# Minibinder variants against a PD-(D/E)XK endonuclease-like protein

The target was a PD-(D/E)XK endonuclease-like domain-containing protein from Actinomycetota.

Target sequence: MEGLRYRAQSASSWLQSSRHYSRLINREGVIPVSARMTPGDLAFLAEAREQILQFTELSGRLIDLHQPLDAGGITTDPSSPIRRCRSCMWRWPCPTFGILSEVVDRPPSA

Starting binder: QDVDVFPYFLSLVSALFRMLRRRLAAPDGEEILARLREFKRAHNDFVTQVIEAYRRSPDDRARIEVSEEAVRFILRN

Predicted structure:
Amino acid sequence: MEGLRYRAQSASSWLQSSRHYSRLINREGVIPVSARMTPGDLAFLAEAREQILQFTELSGRLIDLHQPLDAGGITTDPSSPIRRCRSCMWRWPCPTFGILSEVVDRPPSA
Amino acid sequence: QDVDVFPYFLSLVSALFRMLRRRLAAPDGEEILARLREFKRAHNDFVTQVIEAYRRSPDDRARIEVSEEAVRFILRN
Repeated sequence: MEGLRYRAQSASSWLQSSRHYSRLINREGVIPVSARMTPGDLAFLAEAREQILQFTELSGRLIDLHQPLDAGGITTDPSSPIRRCRSCMWRWPCPTFGILSEVVDRPPSA
Repeated sequence: QDVDVFPYFLSLVSALFRMLRRRLAAPDGEEILARLREFKRAHNDFVTQVIEAYRRSPDDRARIEVSEEAVRFILRN
């Protein structure tokens, strides 16, 4: 656990320098990435890949289903129409979309 | 200078979350499924290459070729 947290903290610092990625792109469109991996690191990456792909599929399908739809009706402000979720018909943003936004915006605990 | 595996892995995942946050803040924007397919390709390519490089040379520091498409996803988001 502590080794992973340290690596995650180092990665956050590296992300602050993400402009360096554009300097690493060579003329062939390839960036060399070095790997120093233990068998445990490889097992972690393989399991994390599957979990991240499942999350991506779930998130994408929920976002595609829960989108705003203009419900119409009488309003005193025509620049601000009443909107409802096209899937669950709840007033936009619907509870499902609200949960998605809350979870995605939550800071990482680790 | 080469990029370490874990900072790159986290950069790609962080770009996914930045894209999701941006999409959720503006739901009338670009098609989310096309963007997620782009991420899936980049992520699968990277992890597959790391695993294969380790299988070829478990005691050596492996070099992994990351596509320009994957890097652009990170920078775009």

All structures and binding effects were computed, not measured, and may be mistaken.

## F17L and L33Q

The starting binder served as the first template. Its F17, in helix 1, rested against target F55, and L33, in helix 2, against target G60 and D64. With F17L and L33Q, the design underperformed in silico and was dropped. No reliable complex emerged; a smaller side chain and a more polar one may have weakened hydrophobic packing.

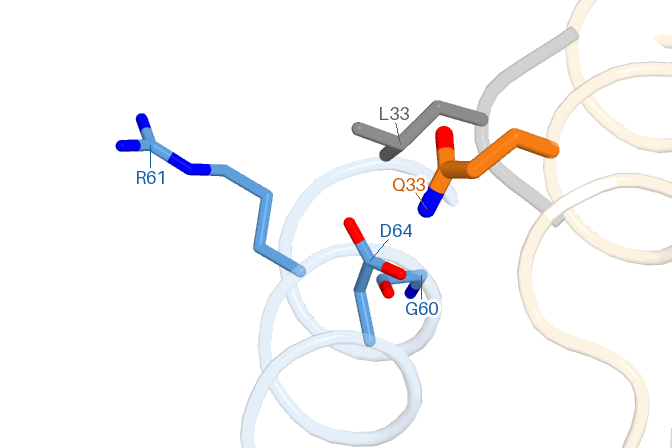
Binder L33Q, with the old side chain gray, the new one orange, and target G60, R61 and D64 blue. Only one of the repeated predictions is pictured each time, with dashes for its possible hydrogen bonds; a bond that most other predictions lack is treated as absent in the text.

## N44D and R61F

Binder N44, in helix 2, grazed target R49 and L53, while strand residue R61 lay against the similarly charged target R36. The N44D and R61F design came out behind in the prediction. Its placement was uncertain, and any benefit from removing the charge repulsion was evidently insufficient.

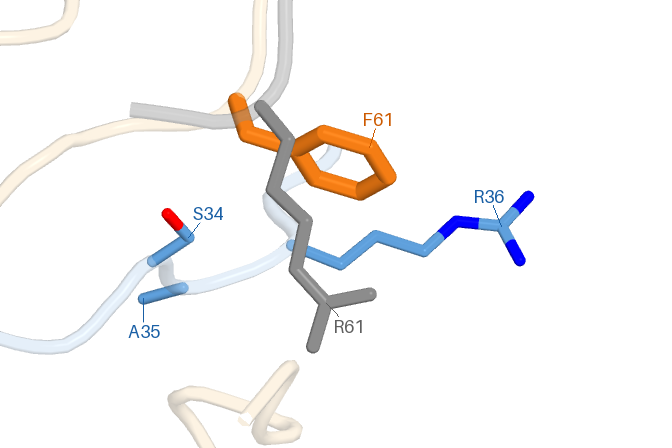
Binder R61F beside target S34, A35 and R36.

## V3N, V47E and I51Y

Binder loop residue V3 touched target Y21 and formed backbone hydrogen bonds with P32 and S34. In helix 2, V47 met target R49, and I51 brushed target L42 and A46. Together, V3N, V47E and I51Y drew level in the prediction and were not retained. N3 lost its backbone bonds, E47 stayed against R49, and Y51 packed against L42 and A46, hydrogen bonding to the latter's backbone. Gains and losses may have cancelled.

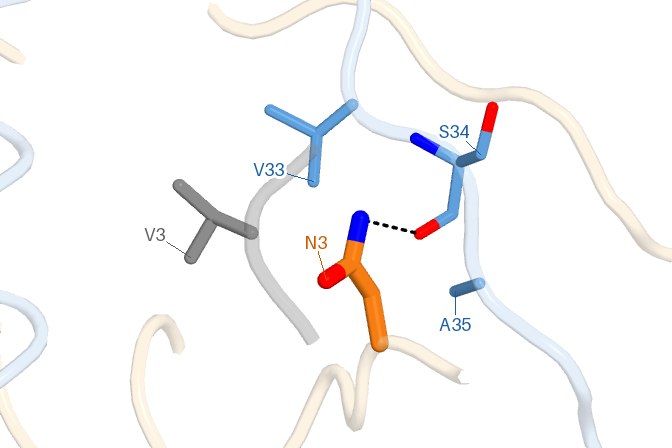
Binder V3N near target V33, S34 and A35, with the old binder laid onto the new pose.

## F39D, R61I and V71W

Binder F39, in helix 2, contacted target I52, R61 met target R36, and V71, in helix 3, nestled against target Y21, I25 and I31. Combining F39D, R61I and V71W put the design far behind in the prediction, without a dependable pose. A charge facing isoleucine or an oversized tryptophan could have been responsible.

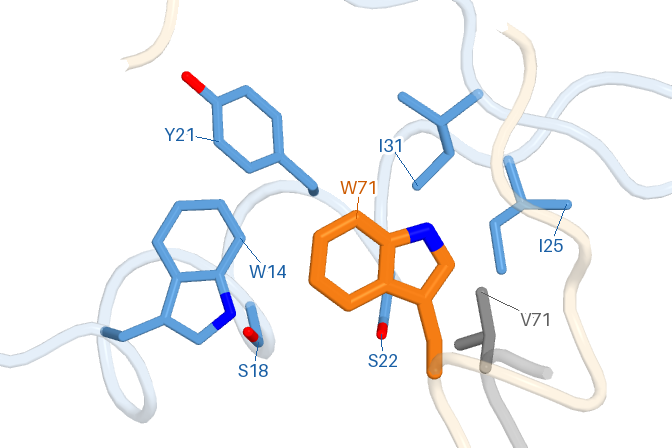
Binder V71W among target residues including Y21, I25 and I31.

## Q1Y, F6K and V66E

The binder's terminal Q1 skimmed target L24, and F6, in helix 1, sat among target M37, D41, F44 and L45. Strand residue V66 paired with the backbone of target I31 and touched V33. The Q1Y, F6K and V66E design underperformed heavily in silico. Its binding mode was unresolved, plausibly because two largely nonpolar sites had received charges.

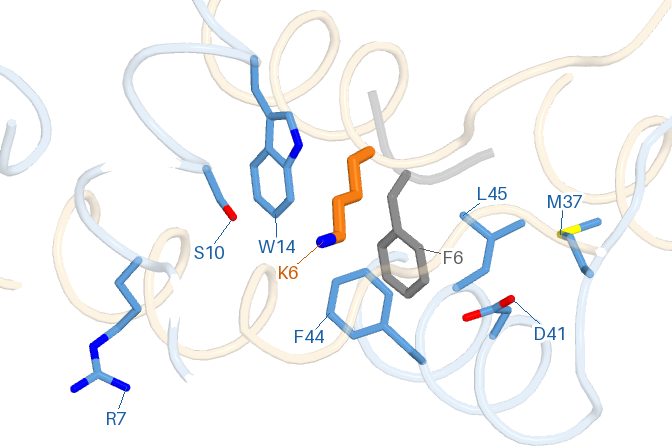
Binder F6K among target residues including M37, D41, F44 and L45.

## D2A and I64A

Binder loop residue D2 lay against target P32 and S34, while strand residue I64 engaged target V33 through both backbone and side chain. D2A with I64A came out far behind in the prediction. No trustworthy complex was obtained; trimming both side chains may have left the strand pairing poorly supported.

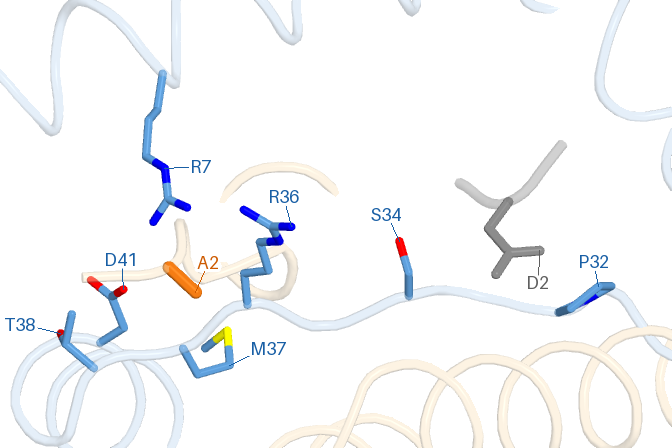
Binder D2A near target P32 and S34, with the variant laid onto the earlier pose.

## F39V and R63W

F39V shortened the binder side chain facing target I52, and R63W replaced a strand residue touching target P32. The design underperformed in silico and could not be placed confidently. Both designs lacking F39 had fallen behind, suggesting that its ring mattered, although neither isolated it.

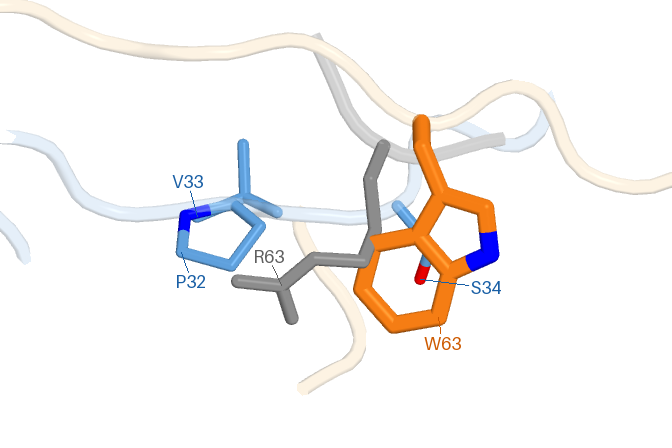
Binder R63W beside target P32, V33 and S34.

## N44D

Made alone, N44D put a negative charge where the binder lightly touched target R49 and L53. It came out behind in the prediction, leaving the starting template in place. Without a reliable pose, the cause remained unclear, but a nearby arginine did not guarantee that an acid would help.

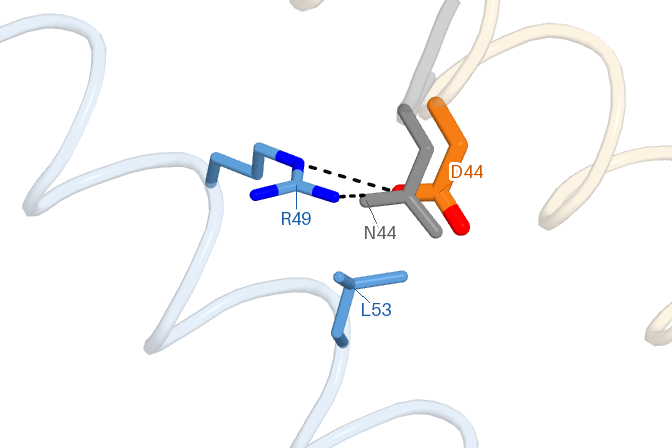
Binder N44D near target R49 and L53.

## I64F

I64F enlarged the binder strand residue paired with target V33. The design matched the template in silico and was not adopted. F64 preserved both the backbone bond and the packing, suggesting room for either large hydrophobic side chain.

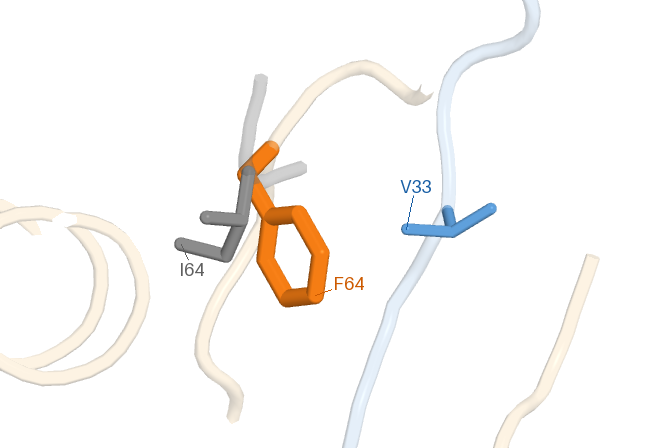
Binder I64F beside target V33.

## H43Q

Binder H43, in helix 2, pressed against target R49, I52 and L53. With H43Q, the design outperformed the template by a wide margin in silico and replaced it. Q43 only grazed those residues, while binder F9, L20 and I64 gained contacts with target R49, V104 and A35, respectively. The flexible glutamine may have let the binder settle differently, although backbone bonds from binder V3 and V5 were lost.

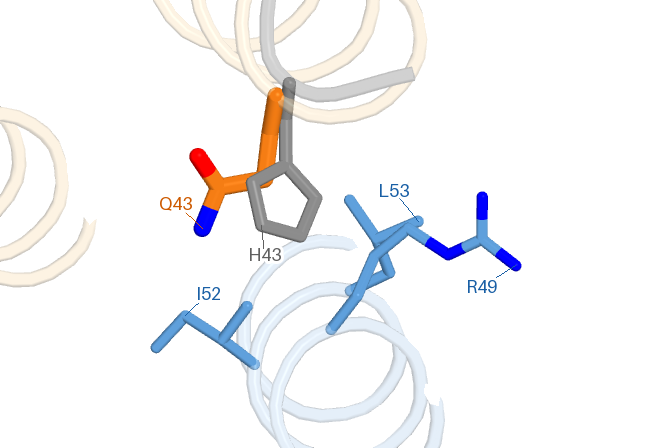
Binder H43Q facing target R49, I52 and L53.

## Q1S, V50K and D60F

In the new template, loop residues Q1 and D60 made glancing contacts, the former with target H20 and L24, the latter with target A35. Binder V50, in helix 2, leaned on target M37 and L45. Q1S, V50K and D60F together came out far behind in the prediction, with no dependable complex. Lysine in a hydrophobic patch was a plausible, unisolated cause.

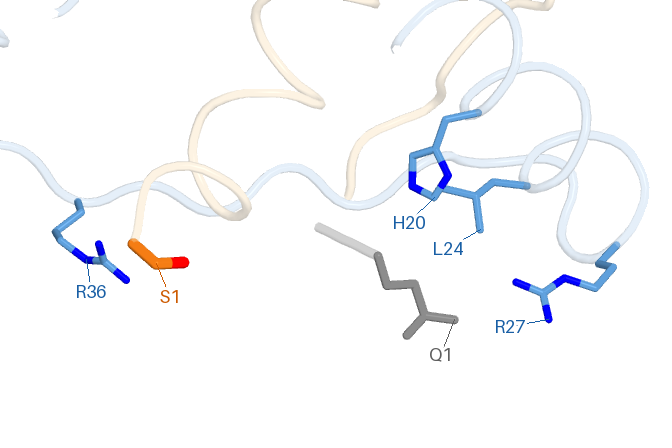
Binder Q1S near target H20 and L24, with the variant laid onto the earlier pose.

## S11F and V71A

Binder S11, in helix 1, brushed target W14 and Y21, and binder V71 contacted target I25 and I31. The S11F and V71A design underperformed markedly in silico. F11 packed against Y21, A71 kept only I31, and distant binder L33 lost target G60 and D64. The altered bulk may have shifted the binder, at a cost that new contacts elsewhere did not repay.

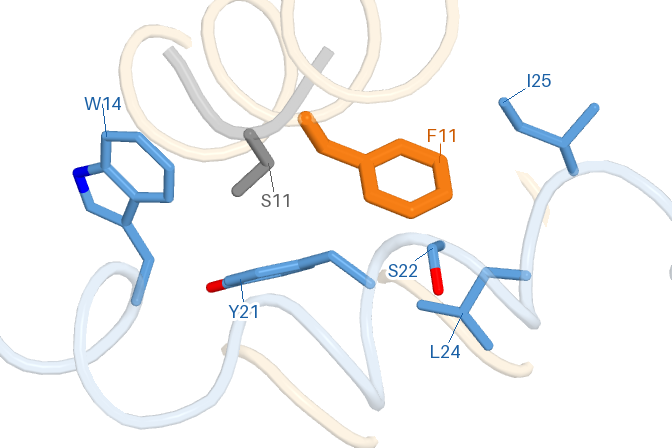
Binder S11F near target residues including W14 and Y21.

## P27F and T48D

Binder loop residue P27 touched target F97, while T48, in helix 2, scarcely reached target R49. P27F with T48D came out ahead in the prediction and became the template. F27 spread across target W92, P93 and F97, and D48 formed a salt bridge with R49. Broader aromatic packing, charge pairing or both could have supplied the gain.

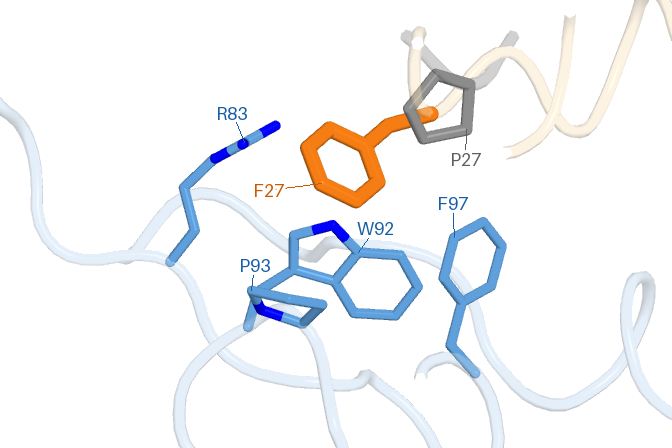
Binder P27F near target R83, W92, P93 and F97.

## L24T and R63Q

Binder L24, in helix 1, lay among target F97, L100, S101 and V104, and binder R63 now touched target S34. With L24T and R63Q, the design underperformed in silico. T24 hydrogen bonded to S101 and Q63 to S34, but T24 no longer reached L100 or V104. The polar bonds apparently failed to offset lost hydrophobic contact.

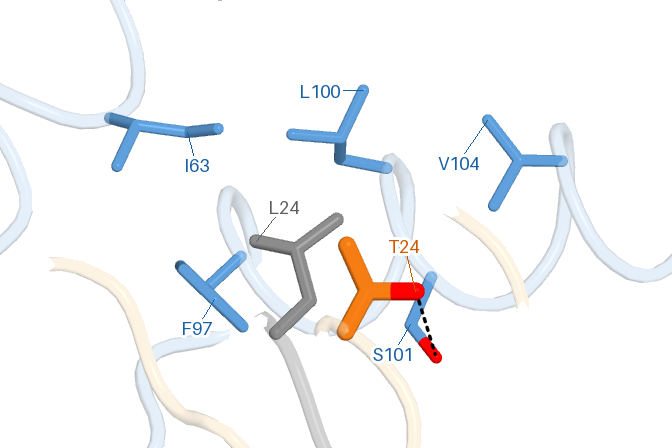
Binder L24T near target I63, F97, L100, S101 and V104.

## D60G

D60G removed a binder loop side chain that grazed target R36. The design came out behind in the prediction and was set aside. G60 only skimmed target A35. Losing a negative charge near R36, or loosening the loop, may have been costly in this template.

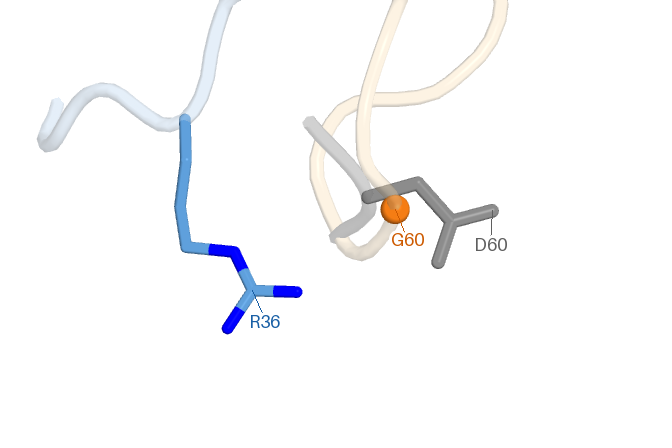
Binder D60G near target R36.

## P7D, Q43H and D60G

Binder P7, in helix 1, lightly touched target S10 and Y21, as Q43 did target R49 and I52, and D60 target R36. The combination of P7D, Q43H and D60G outperformed the template in silico and was carried forward. D7 merely grazed Y21. The restored H43 packed against target R49, I52 and L53 and bonded to the R49 backbone, while G60 made a backbone hydrogen bond with target M37.

Histidine at 43 and glycine at 60 had each fared worse in single comparisons, where these bonds were absent. Their value probably depended on context, and the contribution of P7D was not isolated.

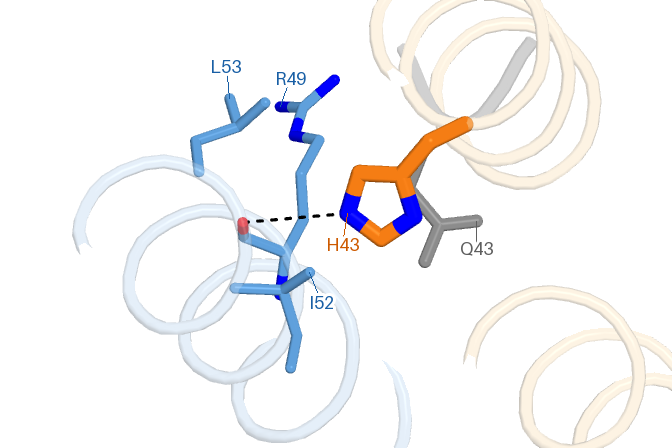
Binder Q43H facing target R49, I52 and L53.

## Y8L, Y54K and I64F

Binder Y8, in helix 1, contacted target Y21 and V33, and Y54, in helix 2, covered target M37, T38 and L42. Binder I64 paired with the V33 backbone. The Y8L, Y54K and I64F design came out behind in the prediction. L8 had no consistent contact, K54 kept L42 and bonded to the M37 backbone, and F64 added packing against V33. Since I64F alone had been neutral earlier, losing one or both tyrosines was the likelier cause.

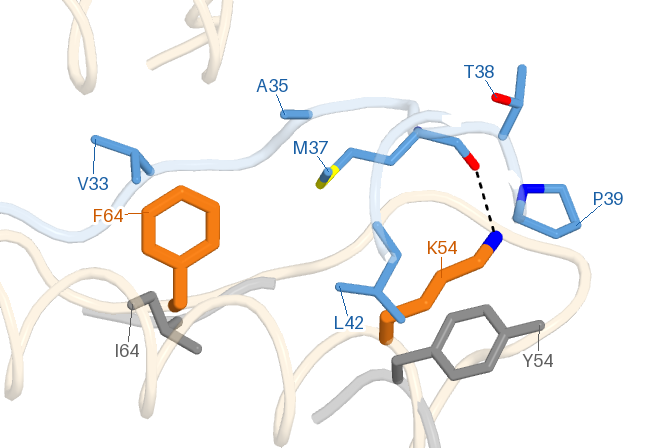
Binder Y54K and I64F near target residues including V33, M37, T38 and L42.

## V3I and F27K

Binder V3 touched target Y21, I31 and V33, with backbone bonds to P32 and S34, while binder F27 now contacted only target F97. V3I with F27K performed on a par with the template in silico and was not kept. I3 preserved those contacts and added target L24, and K27 lay against target P93 and F97. Lysine's long hydrocarbon stem may have stood in for the ring.

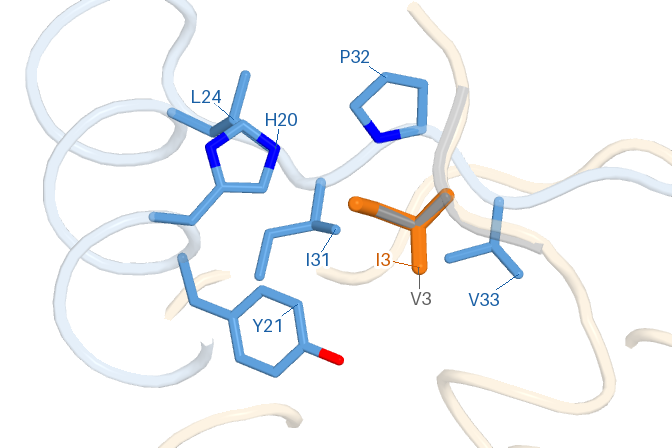
Binder V3I near target residues including Y21, L24, I31 and V33.

## P7D, P27F, T48D and D60G together

The best design carried P7D, P27F, T48D and D60G, with position 43 back at histidine. It came out far ahead of the start in the prediction, with a confidently modelled interface.

Final binder: QDVDVFDYFLSLVSALFRMLRRRLAAFDGEEILARLREFKRAHNDFVDQVIEAYRRSPDGRARIEVSEEAVRFILRN

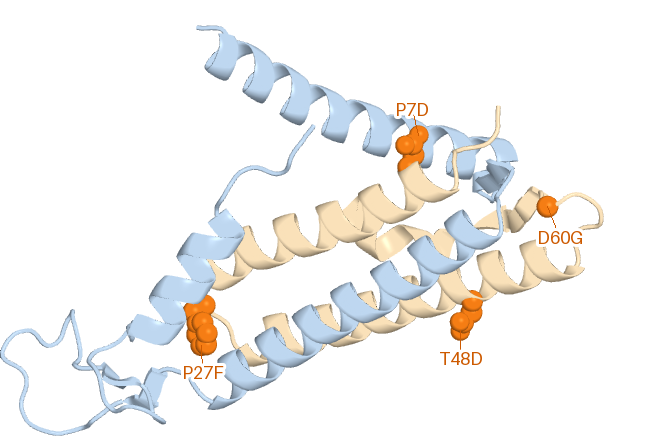
The final complex, with the target pale blue, the binder pale orange and side chains differing from the start as orange spheres.

The predictions favored backbone pairing along target I31 to M37, supplied by binder V3, V5, G60, A62, I64 and V66, with hydrophobic side chains at 3, 64 and 66. Around it, they favored nonpolar or aromatic groups: binder F6, V50 and Y54 near target M37, binder Y8 and V71 at target Y21, binder F17, L33 and F39 along the target helix from I52 to D64, and binder L24 at target L100 and V104. Binder K40 and D48 complemented the charges of target E57 and R49.

The predictions disfavored aspartate at binder 44, and generally disfavored designs that shrank the hydrophobic anchors or made them polar, although most of that evidence came from combined mutations. Position 71 appeared to suit a medium-sized side chain, position 27 seemed tolerant, and the preferred residues at 43 and 60 probably depended on the rest of the binder.